Biochemist: What is the target, and where does the binder sit?

Structural biologist: It is a bacterial DUF86 domain-containing protein, possibly just one domain of it. The site combines a helical surface with a neighbouring loop. All structures and outcomes here are computed, and none has been tested experimentally.

Biochemist: The target sequence is: MLDTSRIAERLSLIRGNSRILERDYKDQPKDRFFKDEMFNASAERLLQTAIQACIDISNHIIASLGLKKPKEDTAETFRILYKEGILPEDFAKTMVSITGYRNVLVHGYLDVDKEETYKNINFHLDDLAQFAKYIEEFLERYEAKMKR

The starting binder, a 94-residue minibinder, is: SEEKYNLSSEQARLVAENLVDRVAFYAKKKGLSLEETVKVLVDRIAKYFAKLSPKDQSKLLTKILKEVRKKLGEEAVEKVAEAFPEAAEDYYAQ

The two are predicted to dock like this:
Amino acid sequence: MLDTSRIAERLSLIRGNSRILERDYKDQPKDRFFKDEMFNASAERLLQTAIQACIDISNHIIASLGLKKPKEDTAETFRILYKEGILPEDFAKTMVSITGYRNVLVHGYLDVDKEETYKNINFHLDDLAQFAKYIEEFLERYEAKMKR
Amino acid sequence: SEEKYNLSSEQARLVAENLVDRVAFYAKKKGLSLEETVKVLVDRIAKYFAKLSPKDQSKLLTKILKEVRKKLGEEAVEKVAEAFPEAAEDYYAQ
Repeated sequence: MLDTSRIAERLSLIRGNSRILERDYKDQPKDRFFKDEMFNASAERLLQTAIQACIDISNHIIASLGLKKPKEDTAETFRILYKEGILPEDFAKTMVSITGYRNVLVHGYLDVDKEETYKNINFHLDDLAQFAKYIEEFLERYEAKMKR
Repeated sequence: SEEKYNLSSEQARLVAENLVDRVAFYAKKKGLSLEETVKVLVDRIAKYFAKLSPKDQSKLLTKILKEVRKKLGEEAVEKVAEAFPEAAEDYYAQ
């Protein structure tokens, strides 16, 4: 059974972090990411936690649908959402690419390429918002099915 | 203006979370002792401090020590705080 409250909390985090990134980070000069360590570090954290929320929502949905949850394979996570009709195929591939950046942030690099942080902010904020929209559309369909 | 930019509480929290999570993960991956992990933290904190006023140093360190306690425990808090005694005063004062 879907925990819609848990999903709503993660969607709120995704939207809140995206709003902060758009407001305070997106329009800043590229070289600020290279020269201001704390500006860059805070941007990385906002991105990392928003991307993690996308992963957490996806894993929760997979588990709630009774599907086998892929262990530490976020590419397979988003492929399952595509196969279940929750995400389009091309968008699932986009989400796999975005989680590649998050994996670099989390799994063993103290100094991430600041170019990648700049790129994700300037080219992928809309993708995070679009993920949230696809999840909302799925929840609407799911709620309609449960009311039948 | 940008030249008068101060470290907000929100930014301090984000920086502290980023720093401590990544150092803790790095330390685990490399099998670092607590002492070695603290040295990595102190070196990184010192780099941030070089660009901050004493007020902002205290604000940032308070957030860092809270994260260190969660991820690495009270002994690590004490060792990191010893490296920056004046900046650590607010953390211990509540």

Each step mutates the parent, meaning the best binder so far. First comes Arg44→Glu + Tyr48→Ile. Arg44 touches target Leu110 and salt-bridges Asp111, while Tyr48 rests on target Glu37 and Met38. How would you characterise the outcome?

Structural biologist: Predicted binding is greatly impaired, and the binder cannot be placed reliably. Glutamate may repel Asp111, and isoleucine may cover less surface, but their effects are inseparable.

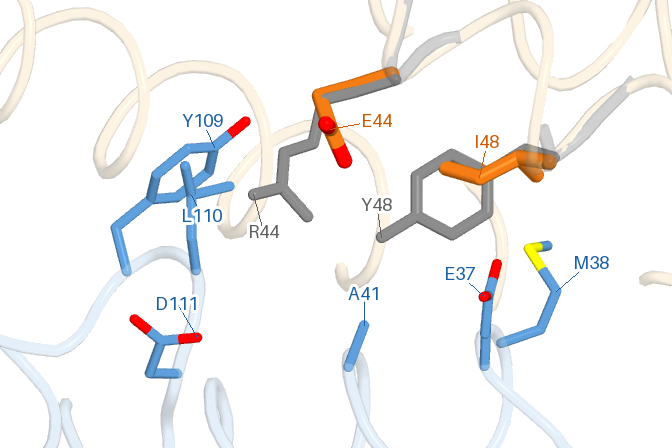
Arg44→Glu + Tyr48→Ile near target Glu37, Met38, Leu110 and Asp111, with old side chains gray, new ones orange and target residues blue. Only one of the repeated predictions is pictured each time, with dashes for its possible hydrogen bonds; the description keeps to bonds found in a majority of the models.

Biochemist: Glu2 has no steady contact, and Leu14, on the binder's first helix, lies against target Ser42, Arg45 and Leu46. True or false: Glu2→Leu + Leu14→Glu would cost binding.

Structural biologist: True, much of the predicted binding is lost. Leu2 stays uninvolved and Glu14 keeps leucine's neighbours, so I suspect the charge now sitting beside Leu46.

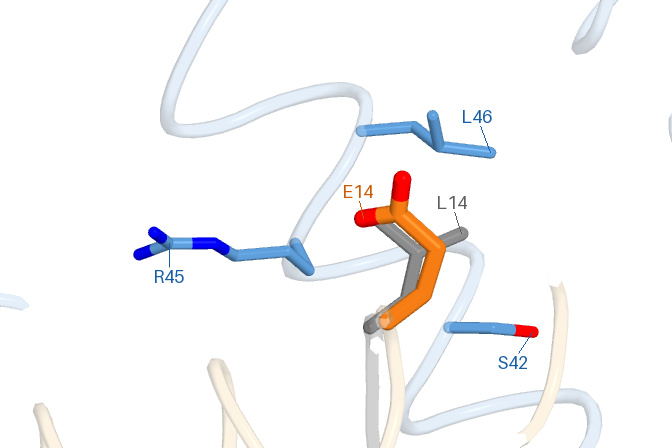
Leu14→Glu with target Ser42, Arg45 and Leu46.

Biochemist: Glu17 pairs with target Arg45, and Arg44 with target Asp111. Glu17→Trp + Arg44→Leu: keep or toss?

Structural biologist: Toss; modelled binding worsens sharply. Trp17 lies on target Arg45 and Thr49, and Leu44 still reaches Leu110, but this packing apparently cannot replace two salt bridges.

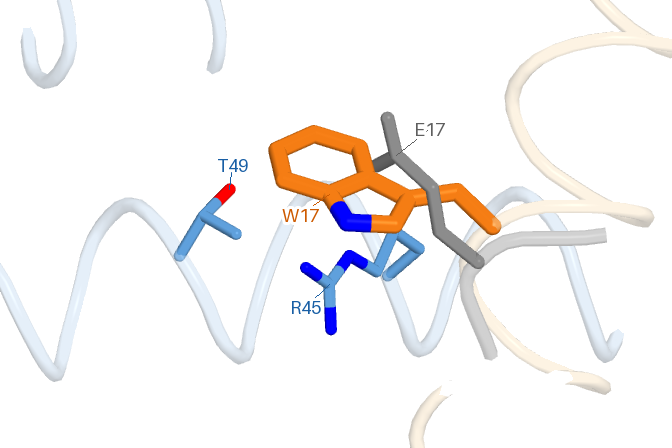
Glu17→Trp with target Arg45 and Thr49.

Biochemist: Gln11 grazes target Met38, Phe39 and Ser42. Asn18 hydrogen-bonds to target Glu44 and touches Arg45. Should I worry about Gln11→Glu + Asn18→Phe?

Structural biologist: Yes, binding is predicted to become far worse, with no dependable placement. Phenylalanine cannot supply asparagine's hydrogen bond and may crowd the site, though the new charge could also hurt.

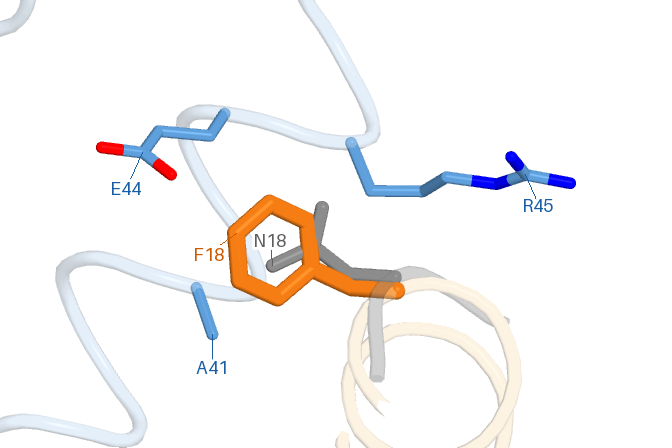
Asn18→Phe with target Ala41, Glu44 and Arg45.

Biochemist: Leu14 meets target Ser42, Arg45 and Leu46, and Leu52, in a binder loop, meets target Met38. What does Leu14→Ile + Leu52→Phe do?

Structural biologist: It severely impairs computed binding and leaves the pose uncertain. Both positions stay hydrophobic, so shape may matter at one or both.

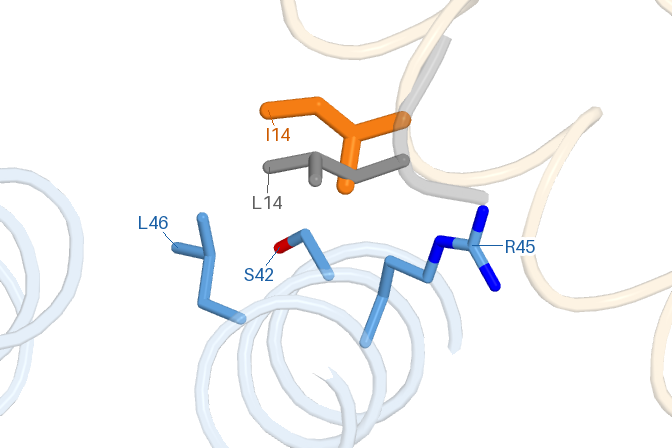
Leu14→Ile with target Ser42, Arg45 and Leu46.

Biochemist: Phe25, on the first helix, covers target Val106, His107 and Gly108. True or false: Phe25→Met sacrifices binding.

Structural biologist: False; it gains predicted binding and becomes the parent. Met25 touches only Val106, while binder Arg22 picks up target Tyr109. A flexible chain perhaps settles beside the loop more easily than a rigid ring.

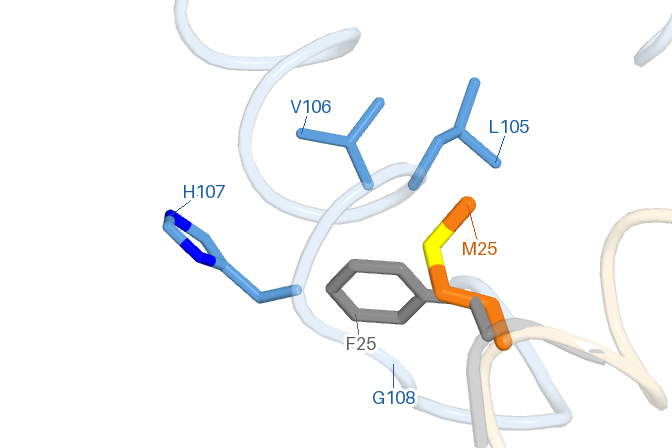
Phe25→Met with target Leu105, Val106, His107 and Gly108.

Biochemist: Met25 now rests on target Val106, and Leu14 on its usual three partners. Keep or toss Leu14→Glu + Met25→Arg?

Structural biologist: Toss; expected binding falls steeply. Arg25 adds a hydrogen bond to Val106's backbone, and Glu14 stays beside Leu46. Both heavy losses involving Glu14 suggest it is responsible, leaving arginine hard to judge.

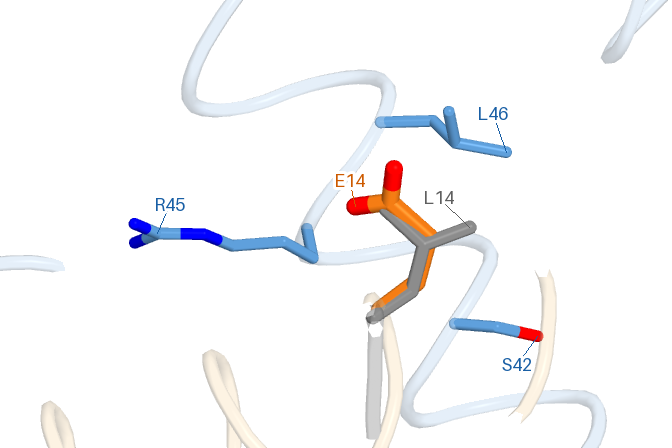
Leu14→Glu with target Ser42, Arg45 and Leu46.

Biochemist: Could Leu14→Glu alone wreck binding, given leucine's contacts with target Ser42, Arg45 and Leu46?

Structural biologist: Yes, it is predicted to be far worse. Glu14 forms a salt bridge with Arg45 but leaves Ser42 and Leu46, and binder Arg22 loses its packing on the target loop. An ion pair seems a poor substitute for leucine's hydrophobic fit.

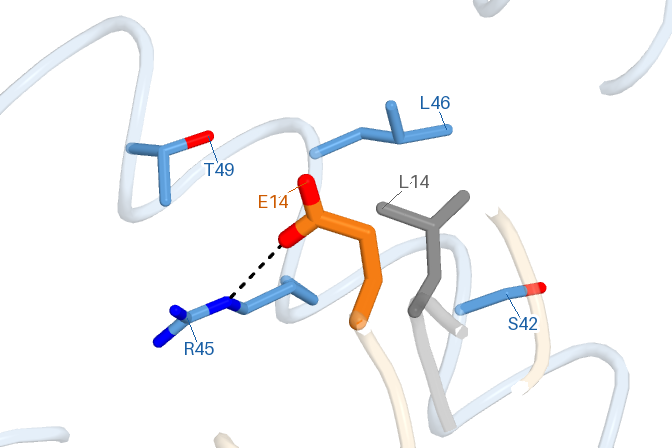
Leu14→Glu with target Ser42, Arg45, Leu46 and Thr49.

Biochemist: Arg44, on the second helix, salt-bridges target Asp111. How does Arg44→Gln fare?

Structural biologist: Predicted binding is impaired. Gln44 holds no steady contact, and binder Arg22 lets go of target Leu110. Arginine's reach and charge probably help secure this loop.

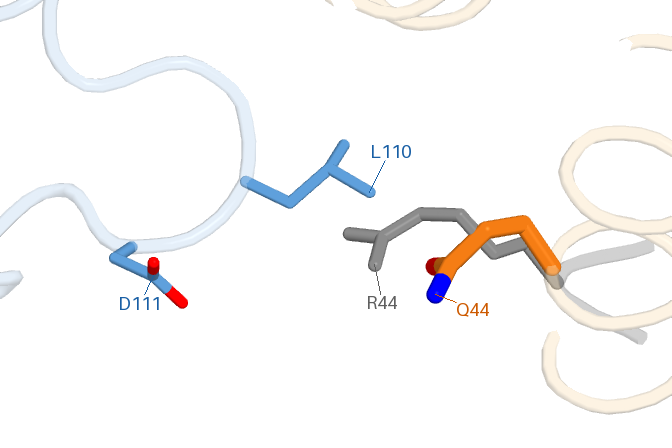
Arg44→Gln with target Leu110 and Asp111.

Biochemist: Gln11 only brushes target Tyr25, Met38, Phe39 and Ser42, and Glu82, on the fourth helix, has no steady partner. True or false: Gln11→Tyr + Glu82→Ala costs binding.

Structural biologist: False; modelled binding improves, and this becomes the parent. Tyr11 nestles against Met38, Phe39 and Ser42 and hydrogen-bonds to Phe39's backbone. Binder Lys4 also reaches target Asp24, and binder Tyr5 reaches Arg32 and Phe39. The ring plausibly fills underused space, although Ala82, still off the interface, may contribute.

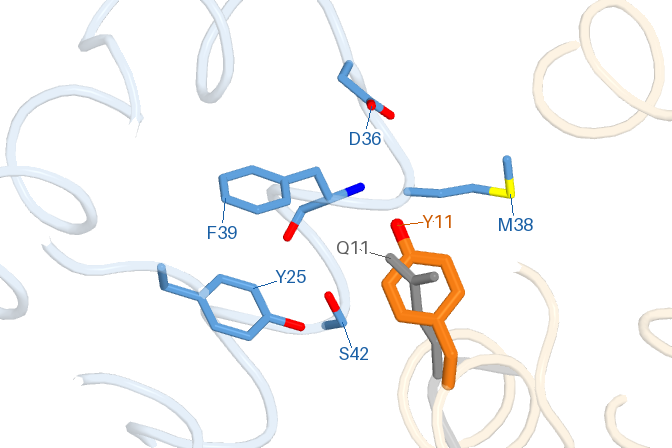
Gln11→Tyr with target Tyr25, Asp36, Met38, Phe39 and Ser42.

Biochemist: Leu14 still contacts target Ser42, Arg45 and Leu46, and Tyr26 leans on target Leu110. Leu14→Ala + Tyr26→Leu: keep or toss?

Structural biologist: Toss; computed binding drops heavily. Ala14 no longer reaches Leu46, and Leu26 shifts to target Tyr109. Either loss of hydrophobic contact could matter.

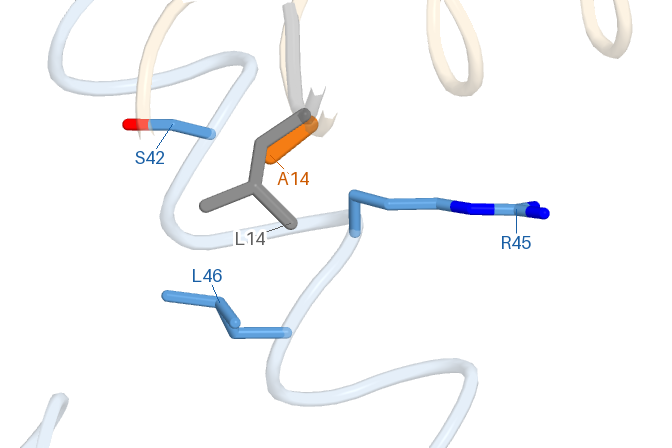
Leu14→Ala with target Ser42, Arg45 and Leu46.

Biochemist: Val40, on the second helix, touches target Leu110. Is Val40→Ile cause for concern?

Structural biologist: No, it seems to leave predicted binding alone, and the parent stays. Ile40 keeps that contact, so the extra carbon apparently adds little.

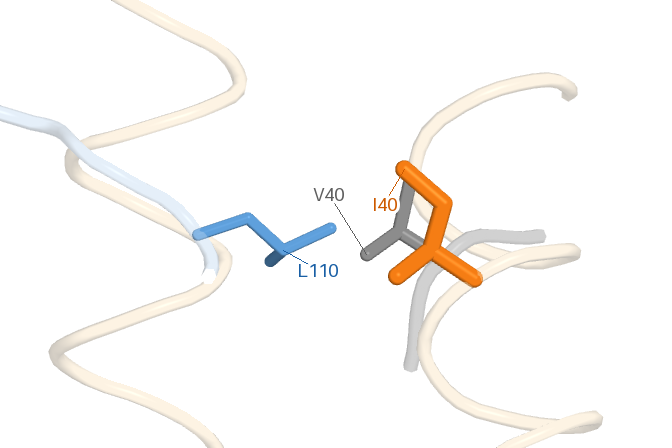
Val40→Ile with target Leu110.

Biochemist: What about Leu14→Glu in this parent, where leucine again meets target Ser42, Arg45 and Leu46?

Structural biologist: Predicted binding is badly impaired. Glu14 retains all three neighbours without a salt bridge, probably leaving its charge partly buried and uncompensated.

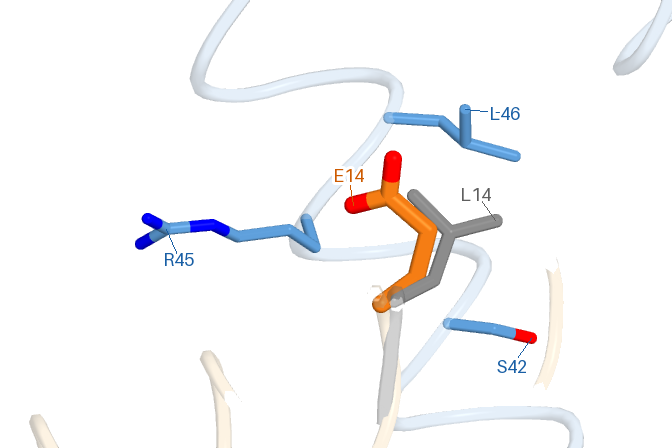
Leu14→Glu with target Ser42, Arg45 and Leu46.

Biochemist: Tyr26 and Arg44 both touch target Leu110, and Arg44 pairs with Asp111. True or false: Tyr26→Leu + Arg44→Met loses binding.

Structural biologist: True, the prediction worsens. Leu26 contacts target Tyr109 and Leu110, but Met44 finds no steady partner. The missing salt bridge is a likely cause, as with glutamine, though Leu26 may share the blame.

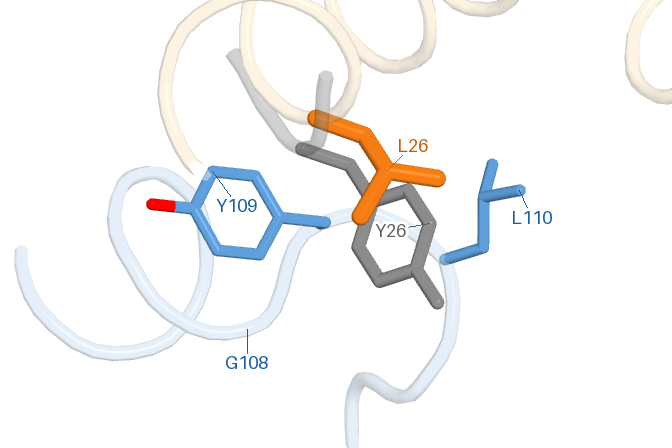
Tyr26→Leu with target Gly108, Tyr109 and Leu110.

Biochemist: Asp56, on the third helix, makes no lasting target contact. Keep or toss Asp56→Ser?

Structural biologist: Either; expected binding is about the same, so the parent stands. Ser56 is equally uninvolved. The contacts of binder Lys4 and Tyr5 vanish, suggesting they count for little.

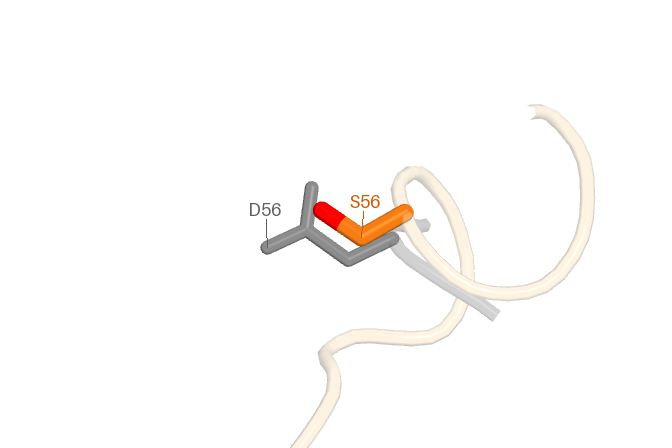
Asp56→Ser, with no target residue close enough to be drawn.

Biochemist: Val15 sits on target Met38, and Val40 on target Leu110. Should Val15→Gln + Val40→Leu worry me?

Structural biologist: Yes, binding is predicted to suffer greatly. Gln15 hydrogen-bonds to Met38's backbone, but binder Tyr11 loses Met38, while Leu40 keeps Leu110. A longer, polar residue may disturb the packing around Met38, although neither mutation is tested alone.

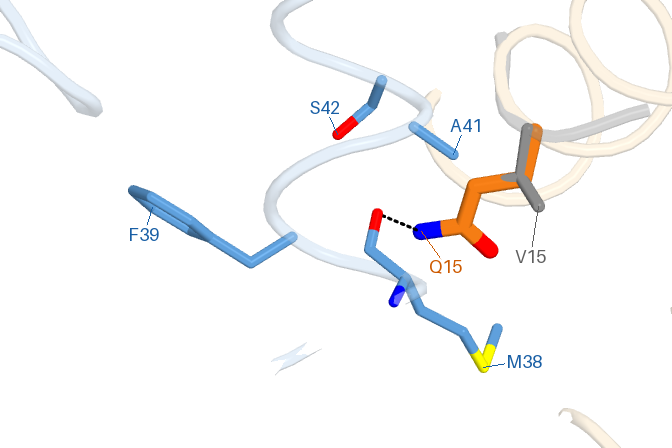
Val15→Gln with target Met38, Phe39, Ala41 and Ser42.

Biochemist: Glu17 salt-bridges target Arg45, and Tyr48 lies on target Glu37 and Met38. Characterise Glu17→Trp + Tyr48→Phe.

Structural biologist: Modelled binding is impaired. Phe48 preserves both contacts, while Trp17 lies against Arg45 and hydrogen-bonds to it through the binder backbone. Losing the charge pair seems the likelier cause, but tyrosine's hydroxyl could matter too.

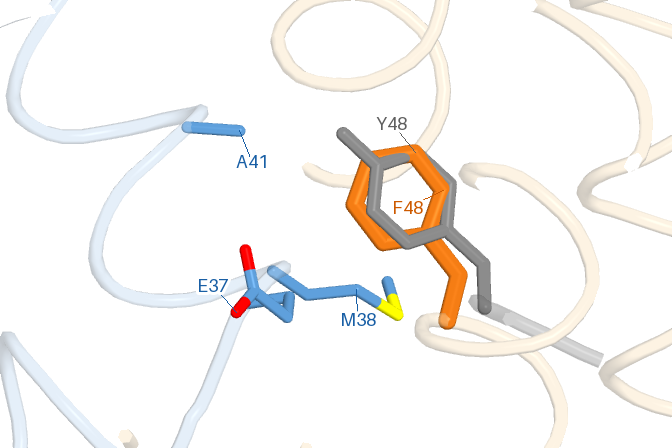
Tyr48→Phe with target Glu37, Met38 and Ala41.

Biochemist: Which design is best overall?

Structural biologist: The one carrying Gln11→Tyr + Phe25→Met + Glu82→Ala, whose interface is confidently predicted and improves on the start. Its sequence is: SEEKYNLSSEYARLVAENLVDRVAMYAKKKGLSLEETVKVLVDRIAKYFAKLSPKDQSKLLTKILKEVRKKLGEEAVEKVAAAFPEAAEDYYAQ

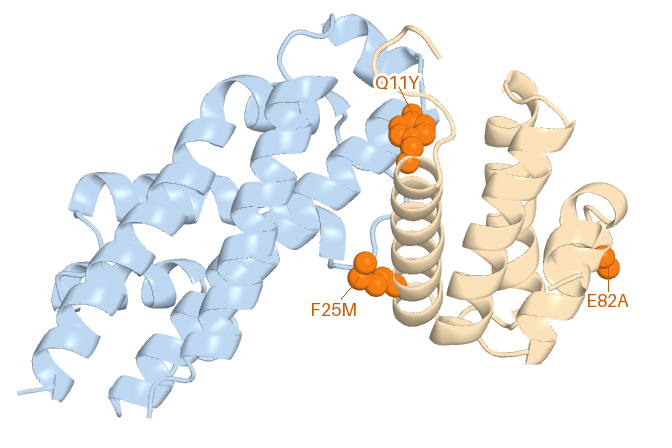
The final complex, with the target pale blue, the binder pale orange and side chains that differ from the start as orange spheres.

Biochemist: So what does this target want from a binder?

Structural biologist: Against the target's helical surface, the predictions favor Leu14 reaching Leu46, with Tyr11, Val15, Tyr48 and Leu52 gathered around Met38. Binder Glu17 and Asp21 complement target Arg45, while Asn18 and Arg22 engage target Glu44. Around the loop, they favor flexible Met25 on target Val106, Tyr26 and valine or isoleucine at 40 on Leu110, and Arg44 paired with Asp111.

The clearest things to avoid are glutamate at binder position 14 and losing the positive charge at 44. Evidence from paired mutations also cautions against reshaping Leu14, making position 15 polar, or putting bulky aromatics at 17 and 18.